Scientist: An arginine sits between a glutamate and a threonine in a loop of Angiopoietin-related protein 1 from Crassostrea gigas, our target. The binder is an 84-residue, two-helix miniprotein.

Target: MVSRIVIFIQAVLQISSCSFGQVIQQRFDGSVDFYRNWADYKAGFGSIDSEFWLGNDNLHELTSVLGYTRLRIELQAFDGREGHIEFSFSIDDESLQYMIHVSMISGNIPDRFRLANNAPFSTLDRDNDGHNGKVCTTDHHGGWWYARDAFCTEANLNGVYFDTYILERTGIYWFGFAGTSYNTIKGVRMMLRKP

Starting binder: DKKKQIAAFKARQAKIDAVFDKYDALYTAHTSALNALLALDPNDQSPEAQKLRALIAKYKGKLNVVYKDMDDALDDKKAWEKSQ

Here is the predicted structure of the unmutated complex.
Amino acid sequence: MVSRIVIFIQAVLQISSCSFGQVIQQRFDGSVDFYRNWADYKAGFGSIDSEFWLGNDNLHELTSVLGYTRLRIELQAFDGREGHIEFSFSIDDESLQYMIHVSMISGNIPDRFRLANNAPFSTLDRDNDGHNGKVCTTDHHGGWWYARDAFCTEANLNGVYFDTYILERTGIYWFGFAGTSYNTIKGVRMMLRKP
Amino acid sequence: DKKKQIAAFKARQAKIDAVFDKYDALYTAHTSALNALLALDPNDQSPEAQKLRALIAKYKGKLNVVYKDMDDALDDKKAWEKSQ
Repeated sequence: MVSRIVIFIQAVLQISSCSFGQVIQQRFDGSVDFYRNWADYKAGFGSIDSEFWLGNDNLHELTSVLGYTRLRIELQAFDGREGHIEFSFSIDDESLQYMIHVSMISGNIPDRFRLANNAPFSTLDRDNDGHNGKVCTTDHHGGWWYARDAFCTEANLNGVYFDTYILERTGIYWFGFAGTSYNTIKGVRMMLRKP
Repeated sequence: DKKKQIAAFKARQAKIDAVFDKYDALYTAHTSALNALLALDPNDQSPEAQKLRALIAKYKGKLNVVYKDMDDALDDKKAWEKSQ
């Protein structure tokens, strides 16, 4: 019996991705709810012909076992501007809470993974952030590698999709791309490739 | 009048931009101190390591204050826009 995640990976692997790599996340219309629990972020959710998250187990396999350690992020603003950034990227397995290891290689937008580096993953039902008196997933409405020491996140690619340009800390944003702070963006694609 | 509206909008944008610049400067200082500490043995208990830990804690406190100022400035702008 083939599980849903195996079928999902097989479909992604059948797509020609030689130009930019294998898509692991995309946002463009708000059709999929990203305010999900640990089990959903572990297994993945959505579909490859719509918005989706590939799954943290699959991201671990791709990065730490199969050598897909180059992450490319492409962003689209509502006014038509586009941006991109590439990282050396991997995540640990579930026993280490999918801790991210990330370092900027190149790009034309600021490095807003800089707070997330070496942080564990958190979801609405599993708070692994180091903040006293607040829960970053509650403030930002998404699964993410929230920073342990200071600010929750300078980027919120798994946030709530808003179909217009606004300032919203639960929205999808990247500080210094569409505006200085919580300015919402039109589109996101995250892709993994081999170096 | 329209002139007052434009000035109020610009003042709020300038405040948001200033708080973001302050945050970025503090983050850079925090990251520098953290990187210096990480270059030491994890169990280092020297006065140098303890000074770095104190400095990191100080910058974390300042970053928390500036983050609250950013949230306050964004909330003020949203409230002002609704009142127009």

Where do we begin?

Colleague: With a binder the model cannot place confidently. All structures and outcomes here are computed, and only experiments could confirm them. Your arginine is R169, in a site made mostly of loops. Residues numbered above 100 are the target's, and the rest are the binder's.

Scientist: The first step is F20->M in helix 1, with Y67->F and K78->I in helix 2. None has known contacts. What happens?

Colleague: The model finds this less likely to bind than the start. There is still no reliable pose to explain why.

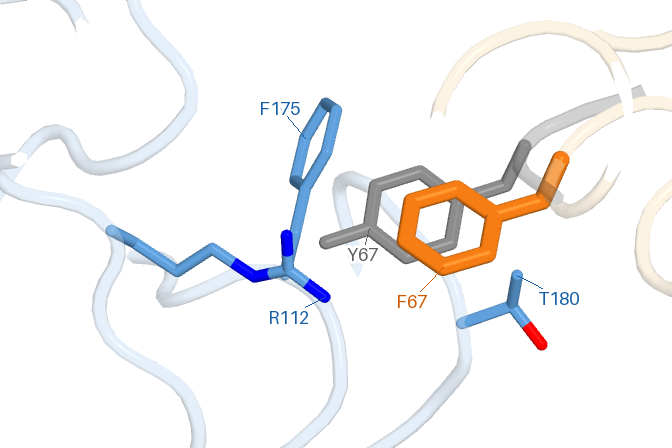
Y67->F near target R112, F175 and T180, with the old binder overlaid on the new pose; old side chains are gray, new ones orange and target residues blue. In every panel, a dashed line is a polar contact in that particular model; the discussion ignores those that don't recur across predictions.

Scientist: From the same start, what about F20->Q, with D71->Q and L74->S in helix 2?

Colleague: Binding is less likely, by the model. Two hydrophobic side chains turn polar, but the placement is too uncertain to assign a cause.

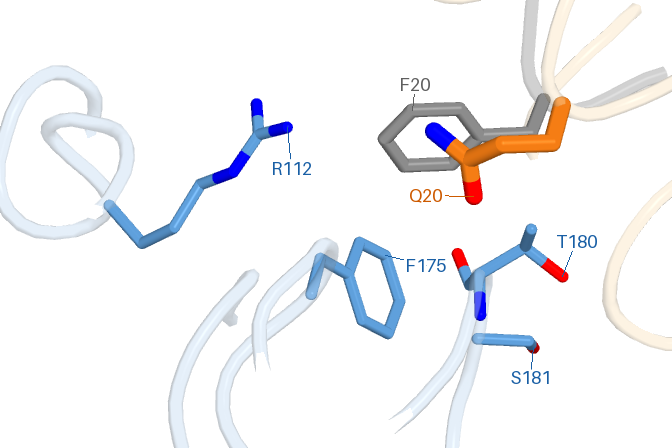
F20->Q with target R112, F175, T180 and S181.

Scientist: And D17->E in helix 1, with K60->I and K77->R in helix 2?

Colleague: That is also predicted to be less likely to bind, with no dependable contacts to interpret. The start remains the parent sequence, our best so far.

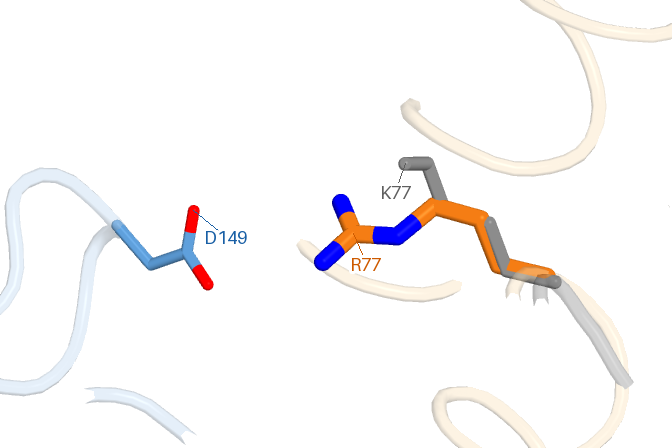
K77->R near target D149, with the old binder overlaid on the new pose.

Scientist: Next come A8->K in helix 1, and L74->Y and E81->Q in helix 2, again with no known contacts.

Colleague: By the model, this is far more likely to bind, and it becomes the parent sequence. Y74 lies against L167, E168, R169 and Y182 and hydrogen-bonds to the R169 backbone. A ring with a polar tip plausibly anchors this loop. K8 and Q81 make no lasting contact, though their contribution isn't tested separately.

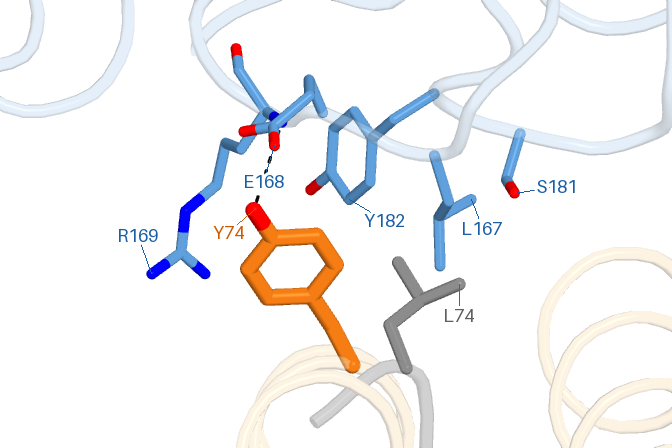
L74->Y with target L167, E168, R169 and Y182.

Scientist: D17 now hydrogen-bonds to T180, M70 in helix 2 rests on F151, and nearby D75 forms a salt bridge with R169. What do D17->H, M70->Q and D75->E do?

Colleague: They leave it far less likely to bind in the model, and the pose becomes uncertain. Polar glutamine may suit F151 poorly, but three contacting residues change at once.

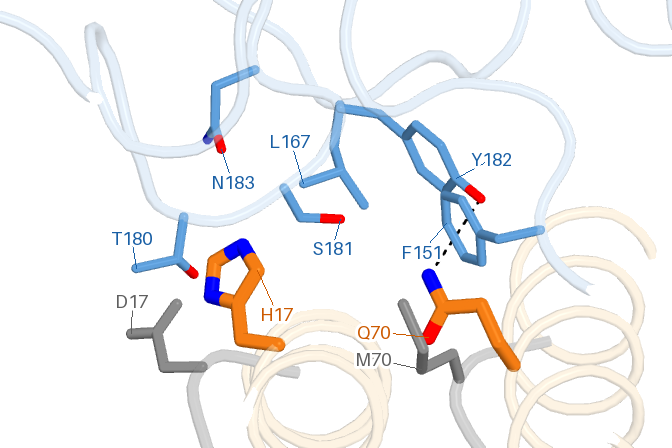
D17->H and M70->Q with target F151, T180, S181 and Y182.

Scientist: Take K10->E, D21->E and H30->A, all in helix 1. D21 grazes T180, and the others have no stable contact.

Colleague: The result is far more likely to bind, by the model, so all three carry forward into a new parent sequence. E21 packs against T180 and hydrogen-bonds to it, perhaps thanks to its longer reach. E10 and A30 stay clear of the target. The pose also shifts: Q13 meets L167, K60 pairs with D149, F20 moves from S181 and Y182 to T180, and D17 loses its hydrogen bond. No single edit can take the credit.

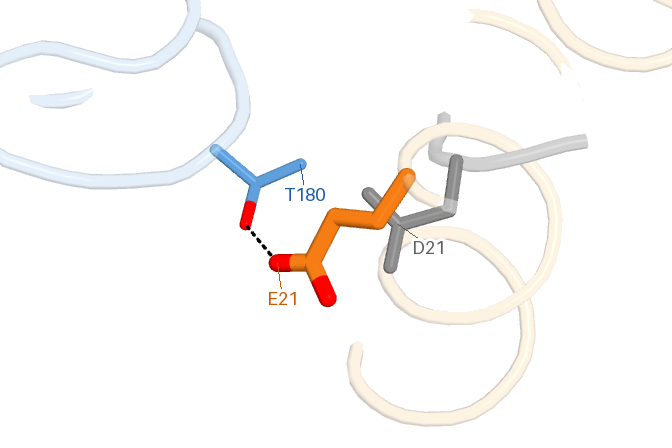
D21->E with target T180.

Scientist: What about I56->V, Y67->R and M70->F in helix 2? I56 has no steady partner, and M70 now touches F175 and S181. Y67 sits on L115, F151 and E154, hydrogen-bonding to E154.

Colleague: Predicted binding becomes much less likely. R67 bonds to the A150 backbone but approaches K134, another positive charge. F70 finds F151, S181 and Y182, while the binder shifts and E21 leaves T180. Losing the tyrosine's fit and adding repulsion could both hurt.

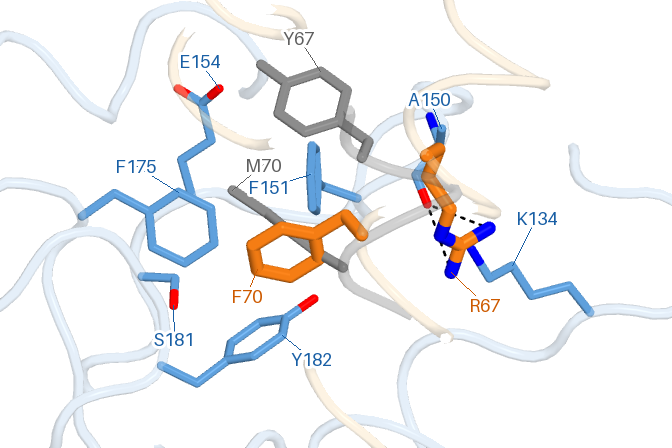
Y67->R and M70->F with target K134, A150, F151, E154 and F175.

Scientist: In helix 1, F20 packs against F175 and T180, E21 bonds to T180, and T28 hydrogen-bonds to R114. How do F20->I, E21->A and T28->R fare?

Colleague: The model rates that less likely to bind. I20 keeps only T180, A21 loses contact, and R28 puts positive charge beside R114. Any of these could contribute.

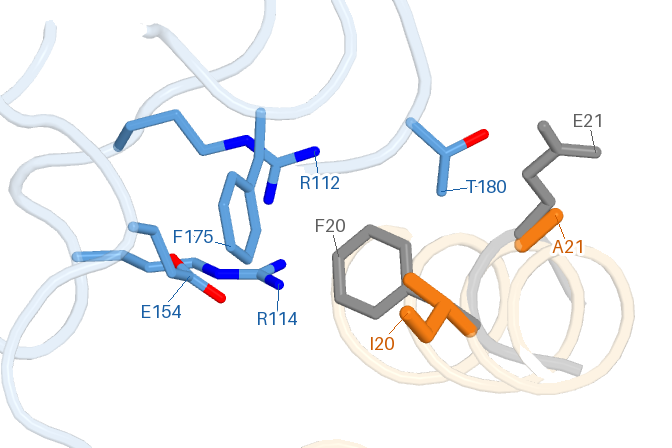
F20->I and E21->A with target R112, R114, F175 and T180.

Scientist: D17, F20 and E21 all touch T180. Suppose we take D17->E, F20->R and E21->K?

Colleague: It is far less likely to bind, by the model, and has no trustworthy pose. Adding positive charges to a helix that faces R112 and R114 may be responsible, as may losing the ring.

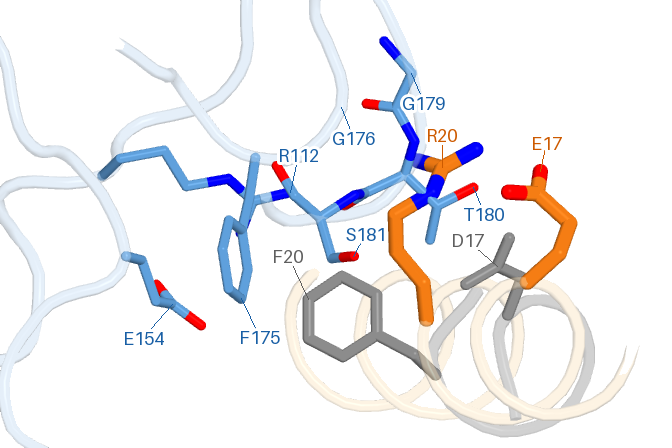
F20->R and D17->E overlaid on the parent's pose, with target R112, E154, F175 and T180.

Scientist: Now D17->Y, D24->E and Y74->L. D17 rests on T180, and D24 in helix 1 forms salt bridges with R112 and R114. Y74 lies along L167 to R169, hydrogen-bonding to E168 and the R169 backbone.

Colleague: That makes binding far less likely in the prediction. Y17 gains a hydrogen bond to R112, but E24 pairs only with R114, and F20 leaves F175 and T180. L74 still packs against the loop but cannot make tyrosine's hydrogen bonds, which probably matters.

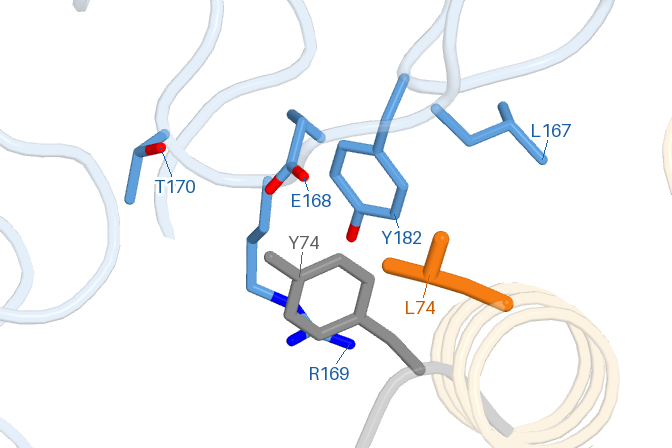
Y74->L with target L167, E168, R169 and Y182.

Scientist: And Q13->M, F20->E and Y74->Q? Q13 in helix 1 touches L167, F20 covers F175 and T180, and Y74 holds the R169 loop.

Colleague: The model again says far less likely to bind. M13 adds contact with Y182, and Q74 keeps the backbone bond but loses L167 and E168. E20 lands near the similarly negative E154. That repulsion and the loss of both rings are likely costs.

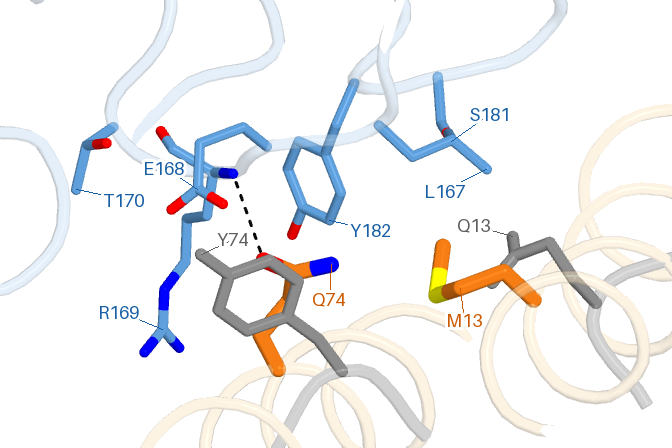
Y74->Q and Q13->M with target L167, E168, R169 and Y182.

Scientist: What of Q13->W, E21->H and Y74->F, at the positions touching L167, T180 and the R169 loop?

Colleague: Less likely to bind, by the model. W13 gains Y182 and a bond to S181, but H21 only brushes T180. F74 packs against the loop without hydrogen bonds, while the D71 bond to Y182 and the K78 salt bridge to E168 disappear. A ring alone seems insufficient, though this step doesn't isolate it.

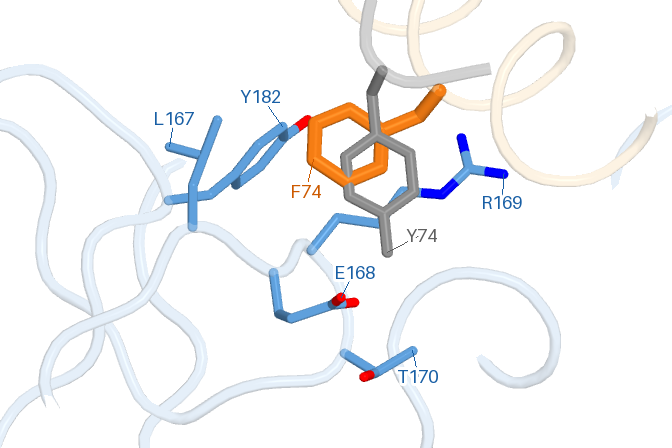
Y74->F with target L167, E168, R169 and Y182.

Scientist: Consider D17->E, K60->R and L63->F. D17 touches T180, K60 pairs with D149, and L63 in helix 2 skims R114.

Colleague: This variant is modelled as less likely to bind. E17 adds a bond to S181, R60 keeps the salt bridge, and F63 still only skims R114. T28 loses its bond to R114 and M70 leaves S181, but the contacts offer no clear explanation.

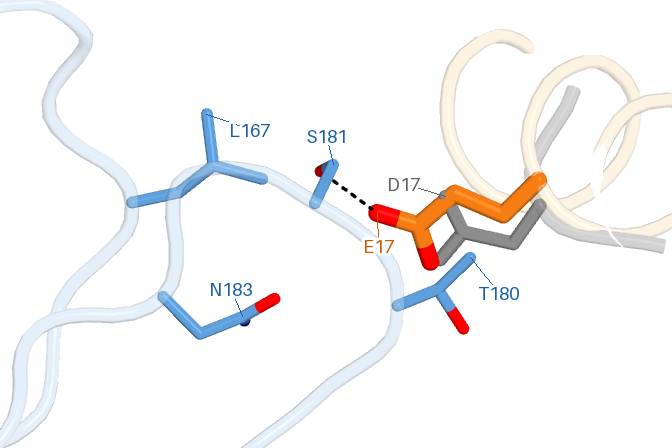
D17->E with target T180 and S181.

Scientist: Y27 in helix 1 leans on R114, K60 pairs with D149, and Y67 covers L115, F151 and E154. What follows from Y27->Q, K60->H and Y67->P?

Colleague: A design far less likely to bind, by the model. Q27 touches R114 and L115, but H60 loses the salt bridge, P67 merely grazes A150, and the pose shifts. Proline removes the ring and probably strains the helix.

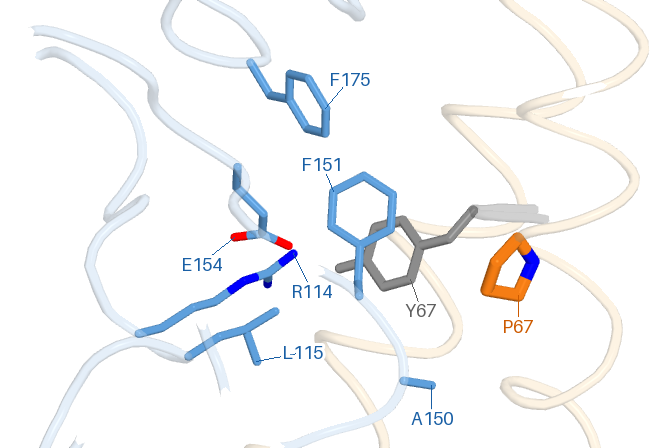
Y67->P with target L115, A150, F151 and E154.

Scientist: How about E21->F, L63->F and K78->P? E21 bonds to T180, L63 skims R114, and K78 pairs with E168.

Colleague: The model considers binding much less likely. F21 touches T180 without a hydrogen bond, and P78 loses the salt bridge and may distort helix 2. As with the earlier F63, T28 lets go of R114.

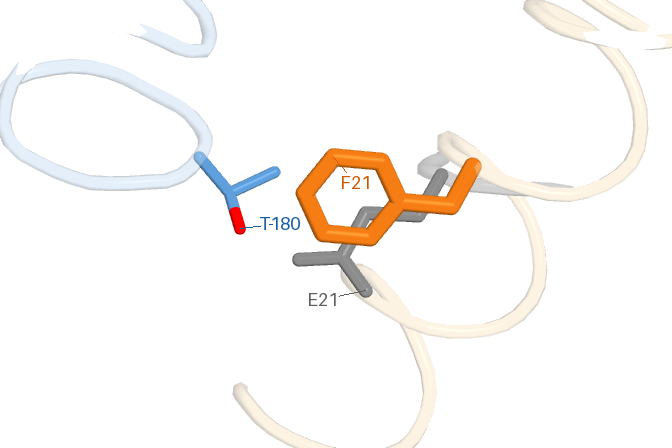
E21->F with target T180.

Scientist: So which design comes out on top?

Colleague: The parent sequence from step six, carrying A8->K, K10->E, D21->E, H30->A, L74->Y and E81->Q. It has a confident interface and, by the model, is far more likely to bind than the start.

Final binder: DKKKQIAKFEARQAKIDAVFEKYDALYTAATSALNALLALDPNDQSPEAQKLRALIAKYKGKLNVVYKDMDDAYDDKKAWQKSQ

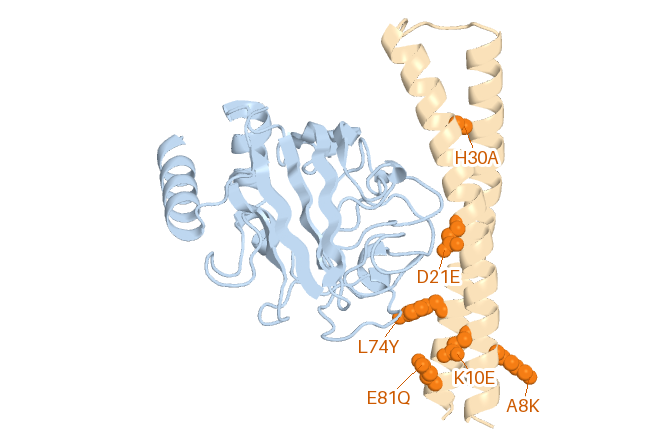
The final complex, with the target pale blue, the binder pale orange and side chains that differ from the start as orange spheres.

Scientist: What does this target want from a binder?

Colleague: The predictions favor aromatic anchors bordered by complementary charges. Y74 needs its ring and hydroxyl for the loop from L167 to R169. Y67 covers L115 and F151 while bonding to E154, and hydrophobic F20 and M70 meet F175. Around them, E21 and T28 hydrogen-bond to T180 and R114. Acidic D24 faces R112 and R114, D71 and D75 face R169, and basic K60 and K78 face D149 and E168.

The predictions argue against replacing the anchoring rings, putting proline in helix 2, or placing like charges beside R114, K134 or E154. Since edits always come in groups, each preference remains an inference.